# An antibody Fv against a Methylopumilus DUF4258 protein

The target is a DUF4258 domain-containing protein from Methylopumilus.

Target sequence: MEVLISHHAKVRMQQRAISEDMLESLLDFGQIRFNGQGTQILTFPKRVMKSLKKELNHKVFMKIERHLNLYAVMSSDGELITTGYRTKRLKGH

Starting Fv, numbered sequentially along each chain: VH: EVQLQQSGTVLARPGTSVKMSCKASGYNFAIRDIHWVKQRPGQGLEWIGSILPQSGETNYKQKFKGKAKLTAVTSASTAYMEVNSLTNEDSAVYYCTRGRLSKGLYYWGQGTLVTVSA VL: DIQMTQTTSSLSASLGDRVTIGCRASQDIGKSLNWYQQKPDGAVRLLIYYASNLASGVPSRFSGSGSGTHFSLTISNLEQEDIGTYFCHQYYNPVQTFGSGTKLEIK

Backbone model:
């Protein structure tokens, strides 16, 4: 299995309106940081978004850009522990 | 774009080993499993095993344990498979492939042809 | 290891036909089953995942059904581009397996 998604994580994805395609994009293109507890945090920081704007098809980039605050927490064994949105600043939606 | 580029055709003698490569680009290589699939001429697809590059954790189909060895070098975004003690039964095209969430083996390399002959 | 059986090794059909390809698992695998198409040039693509979900970019004339141990892939309104070999694939366990394949030829 490519990435194990627990039942609890699937429920959180539904409650938080996170599609598998959005999560897939974060896994493929997000920045990985280790948190010293044996887990990994994936996010879309500004520098990564700037790079992706140049490298990706415009339609794909625009989809990712709508979800700038998306994050995922993964175990070292490749299991999705949780996913969600960080607290969002208003940017003139 | 996700791409898997495999190494070129190998002509090998029985009893030797071959190590083939699968260079990945366009995604976080370290955290996505790479799977390997064998196909003999005129035959079906046969799953060999998988590796998670960041940990080196592997899974193998029983018949390939000890026959195939999967490794990965994360700094080079490259997965490797070594097949030892080659026989005519090892003559095949070998694919590397990567899945998507809940969507099976989605991205496929172009295949590496291995021909074993005396 | 879980055995995947495709008893029909080849099919011949005409353009516009409806064909069904079967696959049986040696144990209950729920819906952890995919279908792949291999074109004559060797290219492989995912058609159906989780027994019945259509993969992105796959024409709607393809459909999958089944759960447990019996599964089928149906192709309606057969087209020339559908020539190839069709494989079922289980991913219920970390150790995965393919069916032996069903070759589809167009008369």
């Amino acid at each position: 299995m490519e990435v194990l998604i627990s039942h609890h994580a699937k429920v959180r994805m539904q409650q938080r309106a996170i599609s598998e395609d959005m999560l897939e994009s974060l896994l493929d293109f997000g920045q990985i940081r280790f948190n010293g507890q044996g887990t990994q945090i994936l996010t879309f920081p500004k520098r990564v978004m700037k790079s992706l704007k140049k490298e990706l098809n415009h339609k794909v980039f625009m989809k990712i850009e709508r979800h700038l605050n998306l994050y995922a927490v993964m175990s070292s064994d490749g299991e999705l522990i949780t996913t969600g949105y960080r607290t969002k600043r208003l940017k003139g939606h | 774009e996700v791409q898997l580029q495999q190494s070129g055709t190998v002509l090998a003698r029985p009893g030797t080993s071959v190590k083939m490569s699968c260079k990945a680009s366009g995604y976080n290589f370290a955290i996505r499993d790479i799977h390997w699939v064998k196909q003999r001429p005129g035959q079906g697809l046969e799953w060999i095993g998988s590796i998670l590059p960041q940990s080196g954790e592997t899974n193998y189909k029983q018949k390939f344990k000890g026959k195939a060895k999967l490794t990965a070098v994360t700094s080079a975004s490259t997965a490797y498979m070594e097949v030892n003690s080659l026989t005519n039964e090892d003559s095949a095209v070998y694919y590397c492939t990567r899945g998507r969430l809940s969507k099976g083996l989605y991205y496929w390399g172009q295949g590496t042809l291995v021909t074993v002959s005396a | 290891d879980i055995q995947m059986t495709q008893t029909t090794s080849s099919l011949s059909a005409s353009l516009g036909d409806r064909v069904t390809i079967g696959c049986r698992a040696s144990q209950d695998i729920g819906k952890s089953l995919n279908w792949y198409q291999q074109k004559p040039d060797g290219a492989v693509r995912l058609l159906i995942y989780y027994a019945s979900n259509l993969a992105s970019g796959v024409p709607s004339r393809f459909s999958g059904s089944g759960s447990g141990t019996h599964f089928s892939l149906t192709i309606s309104n057969l087209e020339q581009e559908d020539i190839g070999t069709y494989f079922c694939h289980q991913y219920y366990n970390p150790v995965q397996t393919f069916g032996s394949g069903t070759k589809l030829e167009i008369k």

Every structure here, and every gain, loss or tie, is a computed estimate rather than a measurement.

## CDR-H1 and CDR-H3 along the target's helix

We begin with VH R32F, in CDR-H1, and computed binding goes down sharply. The arginine forms salt bridges with target E24 and D28, two acids one helical turn apart. With phenylalanine, the complex cannot be modelled reliably. An aromatic ring offers those carboxylates no countercharge, which probably accounts for the loss. The starting design remains the current lead.

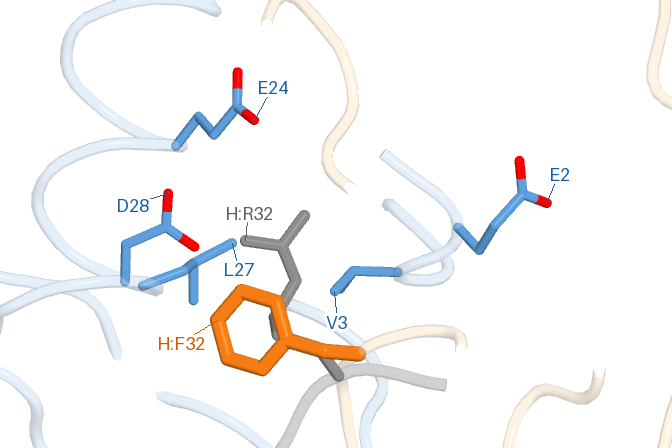
VH R32F near target E24 and D28, with the old side chain in gray, the new one in orange and target residues in blue. These views use one predicted model apiece and draw its polar contacts as dashes; a bond that most other predictions lack is treated as absent in the text.

Next door, VH I31F is predicted to be strongly deleterious. Isoleucine rests against target L27 and I32, a small hydrophobic patch, while the variant has no trustworthy placement on the target. Phenylalanine is also hydrophobic, so we might infer that shape matters here, and that a broad, flat ring fits less well than a compact, branched chain.

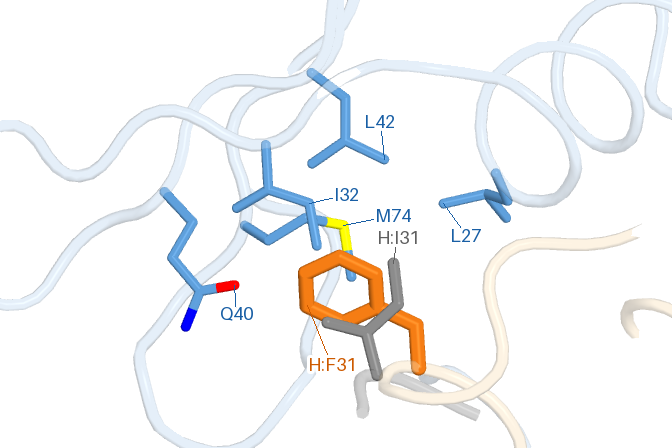
VH I31F with target L27, I32, Q40, L42 and M74.

Round three pairs VH N28H with VH R98N, and predicted affinity falls steeply. In CDR-H1, VH N28 hydrogen bonds to the backbone of target L27 and G30, makes a backbone-to-backbone bond with D28, and leans on D28 and I32. In CDR-H3, VH R98 bridges to target E24 and D28. The variant's binding mode is uncertain. Histidine may disturb the hydrogen bonds and asparagine removes a charge, but we cannot divide the blame.

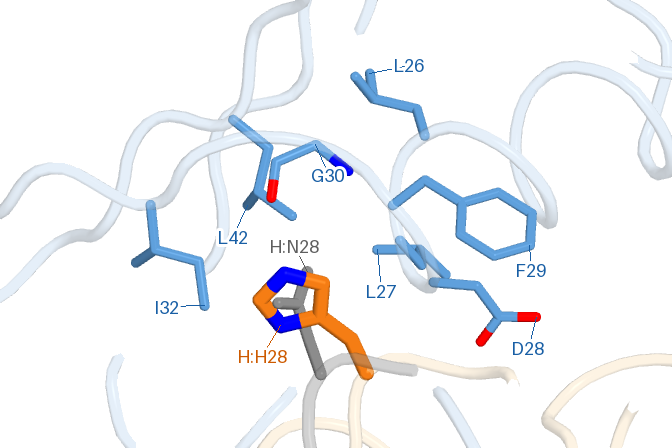
VH N28H, with the variant laid onto the earlier design's pose beside target L27, D28, G30 and I32.

VH S102K, in CDR-H3, is expected to hurt badly. Serine donates a hydrogen bond to target E20, and with lysine no dependable complex emerges. A positive charge beside a glutamate sounds attractive, but lysine is much longer than serine. This spot may call for a short polar group at just the right distance.

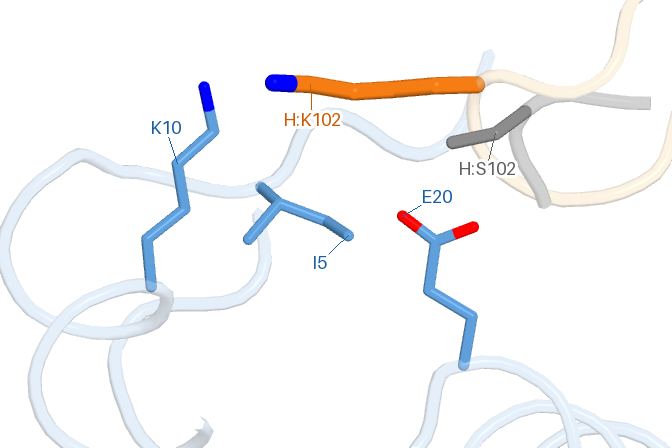
VH S102K with target I5, K10 and E20.

Back in CDR-H1, VH I31Q sends computed binding far down. Again the arrangement of the complex is unresolved, so we can only reason from what is removed: a hydrocarbon cover for target L27 and I32, exchanged for a polar amide. Together with phenylalanine, this suggests that the position needs both hydrophobicity and a suitable shape. The current lead is still the starting design.

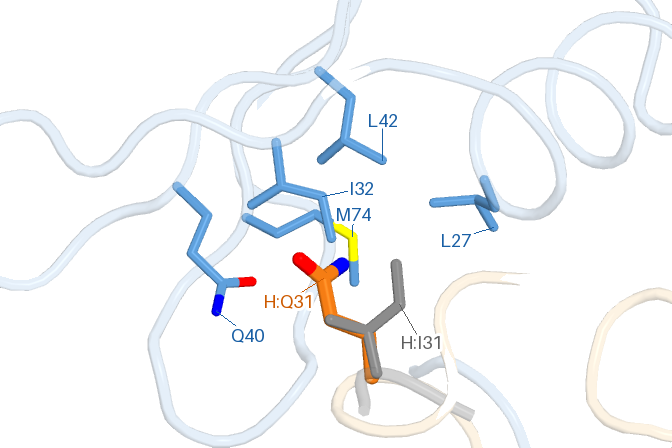
VH I31Q, with the variant laid onto the earlier design's pose near target L27 and I32.

## The VL loops

Now we cross to CDR-L3, where VL Y91F is predicted to be deleterious. The tyrosine has no consistent contact with the target, whereas phenylalanine settles against target M1. So a contact appears, and the design still does worse. The missing hydroxyl might have a role within the Fv, but the interface itself does not explain the result.

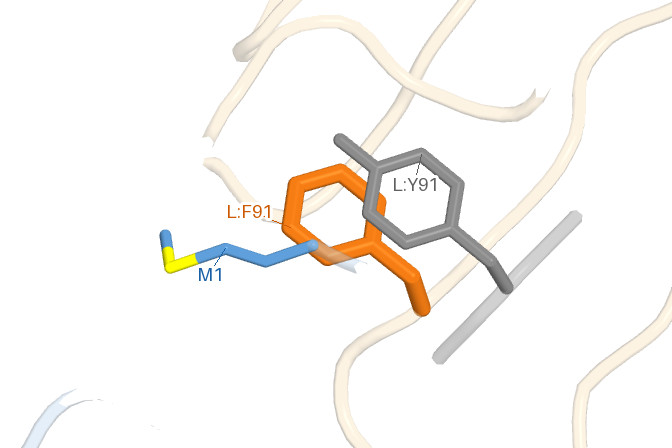
VL Y91F beside target M1.

With VL S32K, in CDR-L1, predicted affinity rises. Neither serine nor lysine keeps a regular contact with the target. Extra positive charge could favor approach to an acidic surface from a distance, though that is conjecture. We carry VL K32 forward in the current lead.

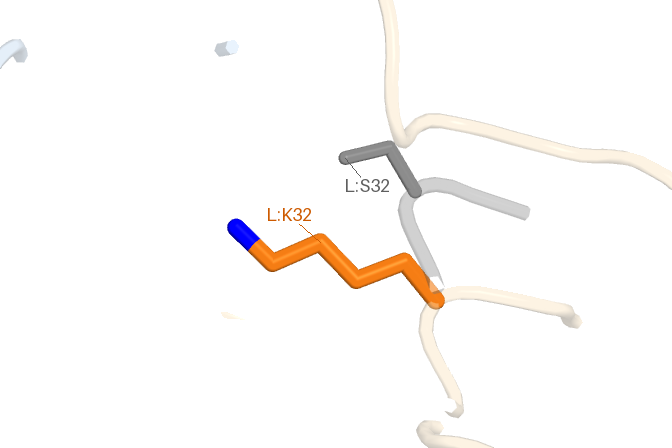
VL S32K, with no target residue close enough to be drawn.

## Around the target's N-terminus

Round eight brings VH D33Q, in CDR-H1, and computed binding goes up. The aspartate makes a backbone hydrogen bond to target E2, but also holds its negative charge close to that glutamate. Glutamine is uncharged and only grazes target M1 and E2. Elsewhere, VH R32 gives up its packing and salt bridge with target E2, while VH R100 gains a salt bridge to target E24. Relief of charge repulsion is a plausible reason for the gain, and VH Q33 joins the current lead.

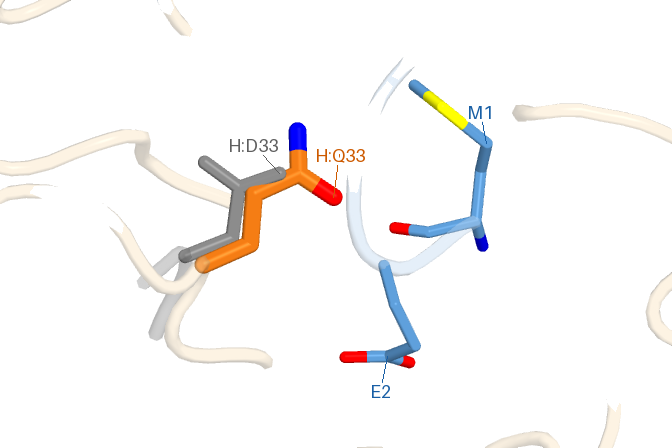
VH D33Q with target M1 and E2.

Combining VH Q33A and VH H35D, both in CDR-H1, is predicted to be neutral. The glutamine and histidine only skim the target's N-terminus. In their place, alanine lies against target M1 and aspartate hydrogen bonds to that residue's backbone. VH S102 also picks up a backbone hydrogen bond to target E2, while VH R100 loses its bridge to target E24. These shifts may cancel, and the current lead stands.

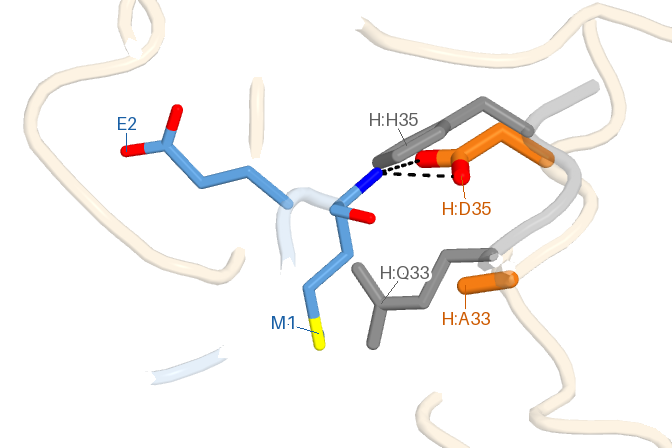
VH Q33A and VH H35D with target M1 and E2.

For VH Q33R together with VH L105Y, in CDR-H3, predicted affinity holds about level. Arginine only brushes target E2, forming no salt bridge. Tyrosine brushes it too, where leucine had no lasting contact, and the bridge from VH R100 to target E24 again disappears. We keep the glutamine, although these paired replacements suggest that shedding the acid at VH position 33 matters more than what succeeds it.

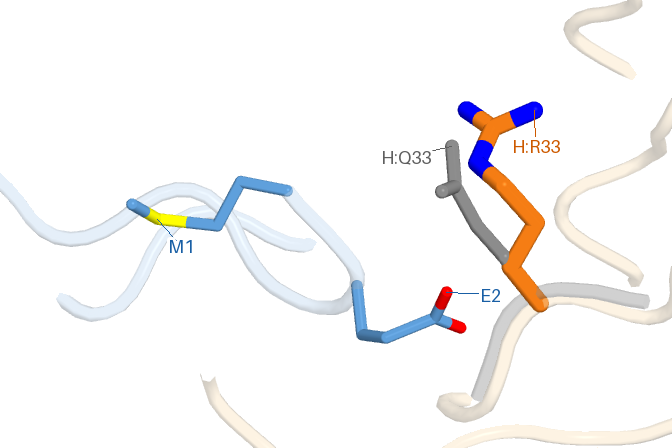
VH Q33R near target M1 and E2.

## The base of CDR-H3 and the rim of the interface

VH R98K is expected neither to help nor to hurt. Arginine's broad guanidinium group reaches both target E24 and D28, while lysine's single amino group bridges only to D28. One bridge seems sufficient here, perhaps because VH R32 and VH R100 also engage target E24. The current lead retains arginine.

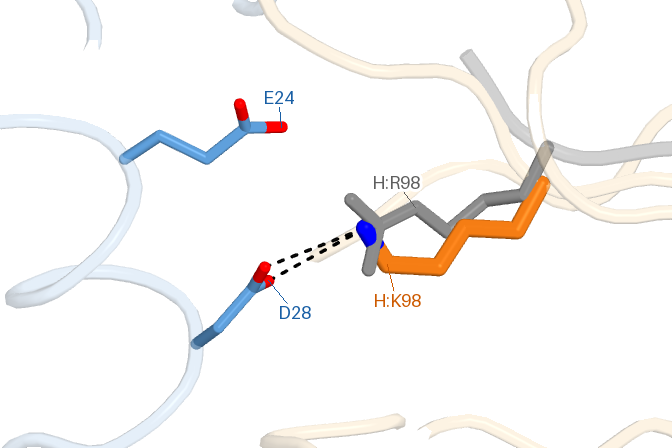
VH R98K with target E24 and D28.

In CDR-L3, VL P94D leaves computed binding essentially unchanged. Neither the proline nor the aspartate holds a contact with the target. This part of the loop is presumably far enough from the target's acids to tolerate a negative charge. We do not take it forward.

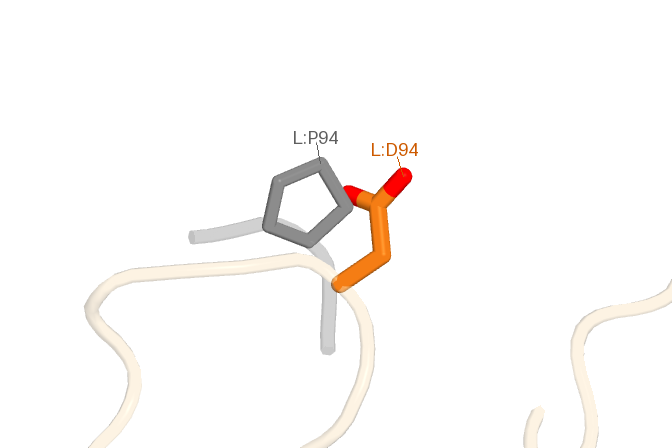
VL P94D, with no target residue within drawing range.

Round thirteen combines VH G26D, in CDR-H1, with VH L105I, and the pair is predicted to be neutral. Glycine and aspartate alike make only glancing contact with target F29, and neither leucine nor isoleucine engages the target steadily. Both positions look peripheral, and the current lead stays as it is.

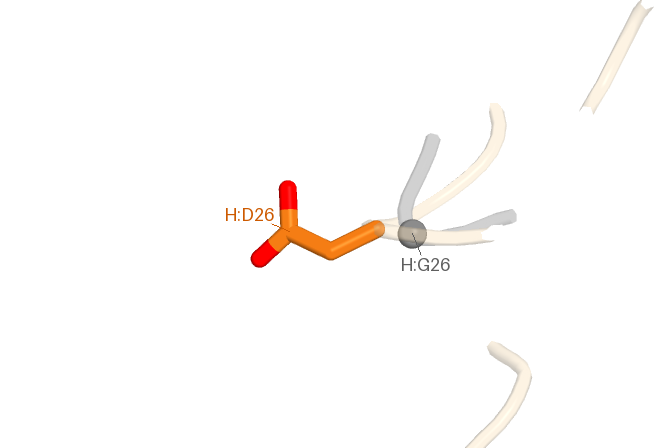
VH G26D, with no target residue near enough to appear.

## CDR-H2 and the middle of CDR-H3

VH E57K, in CDR-H2, arrives with VH G99A, in CDR-H3, and together they are expected to help. VH E57 lies near the like-charged target D77 in the starting design, but has no persistent contact in the current lead, and neither does the lysine. At VH position 99, glycine's backbone hydrogen bond to target E2 gives way to alanine packing against that residue.

The charge reversal may suit the acidic surface, and the methyl group may fill a little space or stiffen the loop. We cannot credit either alone, and both enter the current lead.

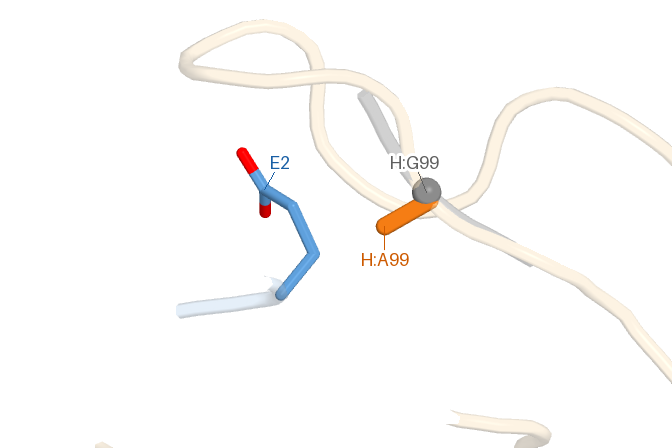
VH G99A beside target E2.

Predicted affinity falls with VH L101Y. This CDR-H3 leucine nestles among target E2, V3, L23, E24 and L27, and makes a backbone hydrogen bond to E24. Tyrosine preserves that bond and the packing on V3 and E24, but trades target E2, L23 and L27 for M1, I5 and E20. The larger ring apparently cannot sit against the two helical leucines, and its new neighbors do not seem to compensate. We keep leucine.

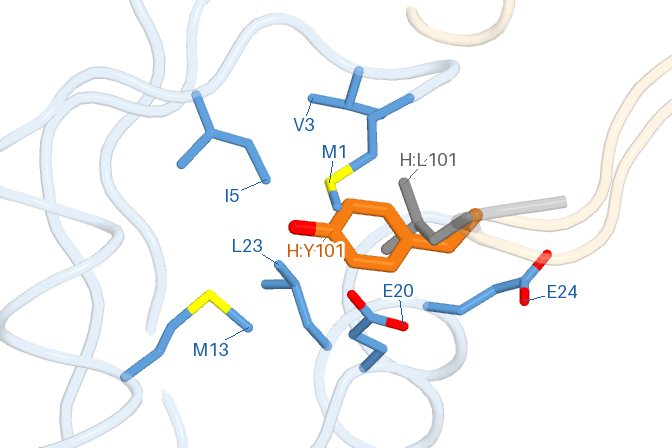
VH L101Y among target M1, V3, I5, E20, L23 and E24.

Round sixteen revisits VH R98K and VL P94D, this time together, and computed binding stays about the same. As before, lysine keeps the bridge to target D28 and drops the one to E24, while VL position 94 stays clear of the target. Two individually neutral replacements remain neutral in combination, and neither is adopted.

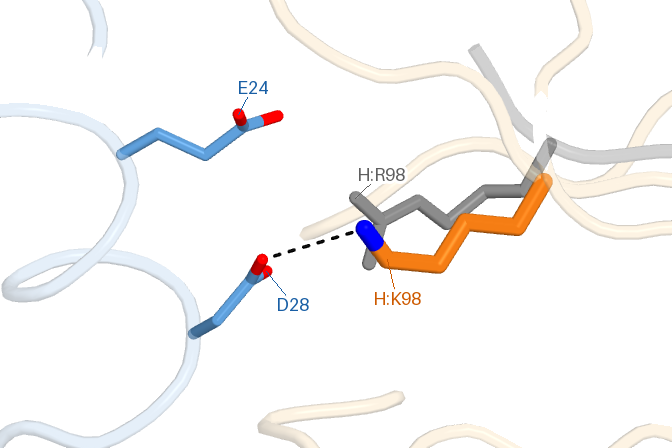
VH R98K facing target E24 and D28.

With VH L52Y and VH S102V, computed binding goes down. In CDR-H2, leucine rests on target D77, whereas tyrosine spreads across target S76, D77 and G78 and hydrogen bonds to Q40. Meanwhile, VH Q54 loses its own bond to target Q40 and lies against target F34. VH I31 reaches target L42, and VH K57 gains a salt bridge to target D77. In CDR-H3, valine touches target E20 but cannot supply serine's hydrogen bond.

Losing that hydroxyl would fit the earlier lysine result, but the tyrosine could also be responsible. Despite all the new contacts, the current lead stays ahead.

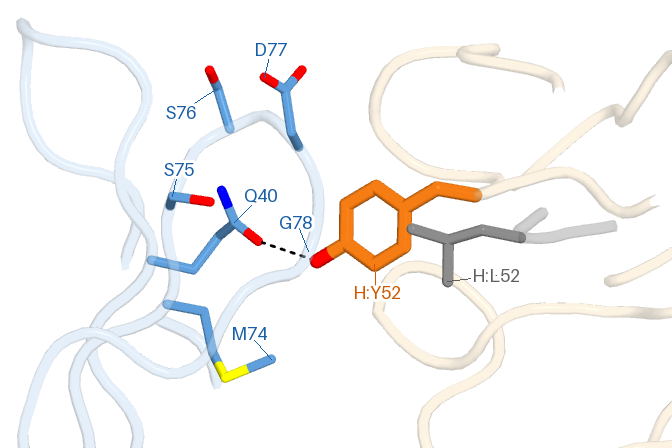
VH L52Y with target Q40, S76, D77 and G78.

## What this target wants

The best design overall carries VL S32K, VH D33Q, VH E57K and VH G99A. Its predicted affinity is far above that of the starting Fv, and its interface is modelled with confidence.

Its sequence is: VH: EVQLQQSGTVLARPGTSVKMSCKASGYNFAIRQIHWVKQRPGQGLEWIGSILPQSGKTNYKQKFKGKAKLTAVTSASTAYMEVNSLTNEDSAVYYCTRARLSKGLYYWGQGTLVTVSA VL: DIQMTQTTSSLSASLGDRVTIGCRASQDIGKKLNWYQQKPDGAVRLLIYYASNLASGVPSRFSGSGSGTHFSLTISNLEQEDIGTYFCHQYYNPVQTFGSGTKLEIK

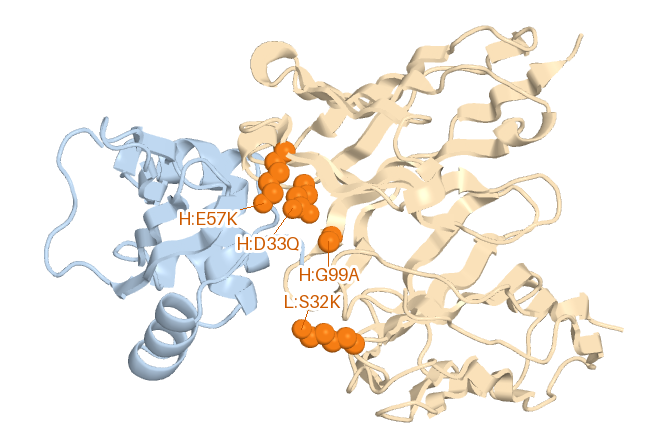
The whole final complex, with the target in pale blue, the binder in pale orange and side chains that differ from the start as orange spheres.

The predictions favor positive charge along the target's acidic helix. VH R32 and VH R98 meet target E24 and D28, with lysine tolerated at VH position 98. VH R100 bridges to target D21 and E24, and VH K103 to D21, though neither position was varied.

Beside those charges, the models prefer aliphatic side chains: VH I31 on target L27 and I32, and VH L101 against target V3, L23 and L27. They also retain short polar groups, with VH S102 bonding to target E20 and VH N28 to the backbone at the helix's end, although the asparagine was never tested alone. Around this core, they favor an uncharged VH Q33 near target E2, lysine at VL position 32, and VH K57 and VH A99 as a pair.

The predictions argue against aromatic rings at VH positions 31, 32 and 101, glutamine at 31, aspartate at 33 and lysine at 102, and against removing the hydroxyl of VL Y91. Overall, they favor keeping the snug core on the helix and making the surrounding binder surface less negative.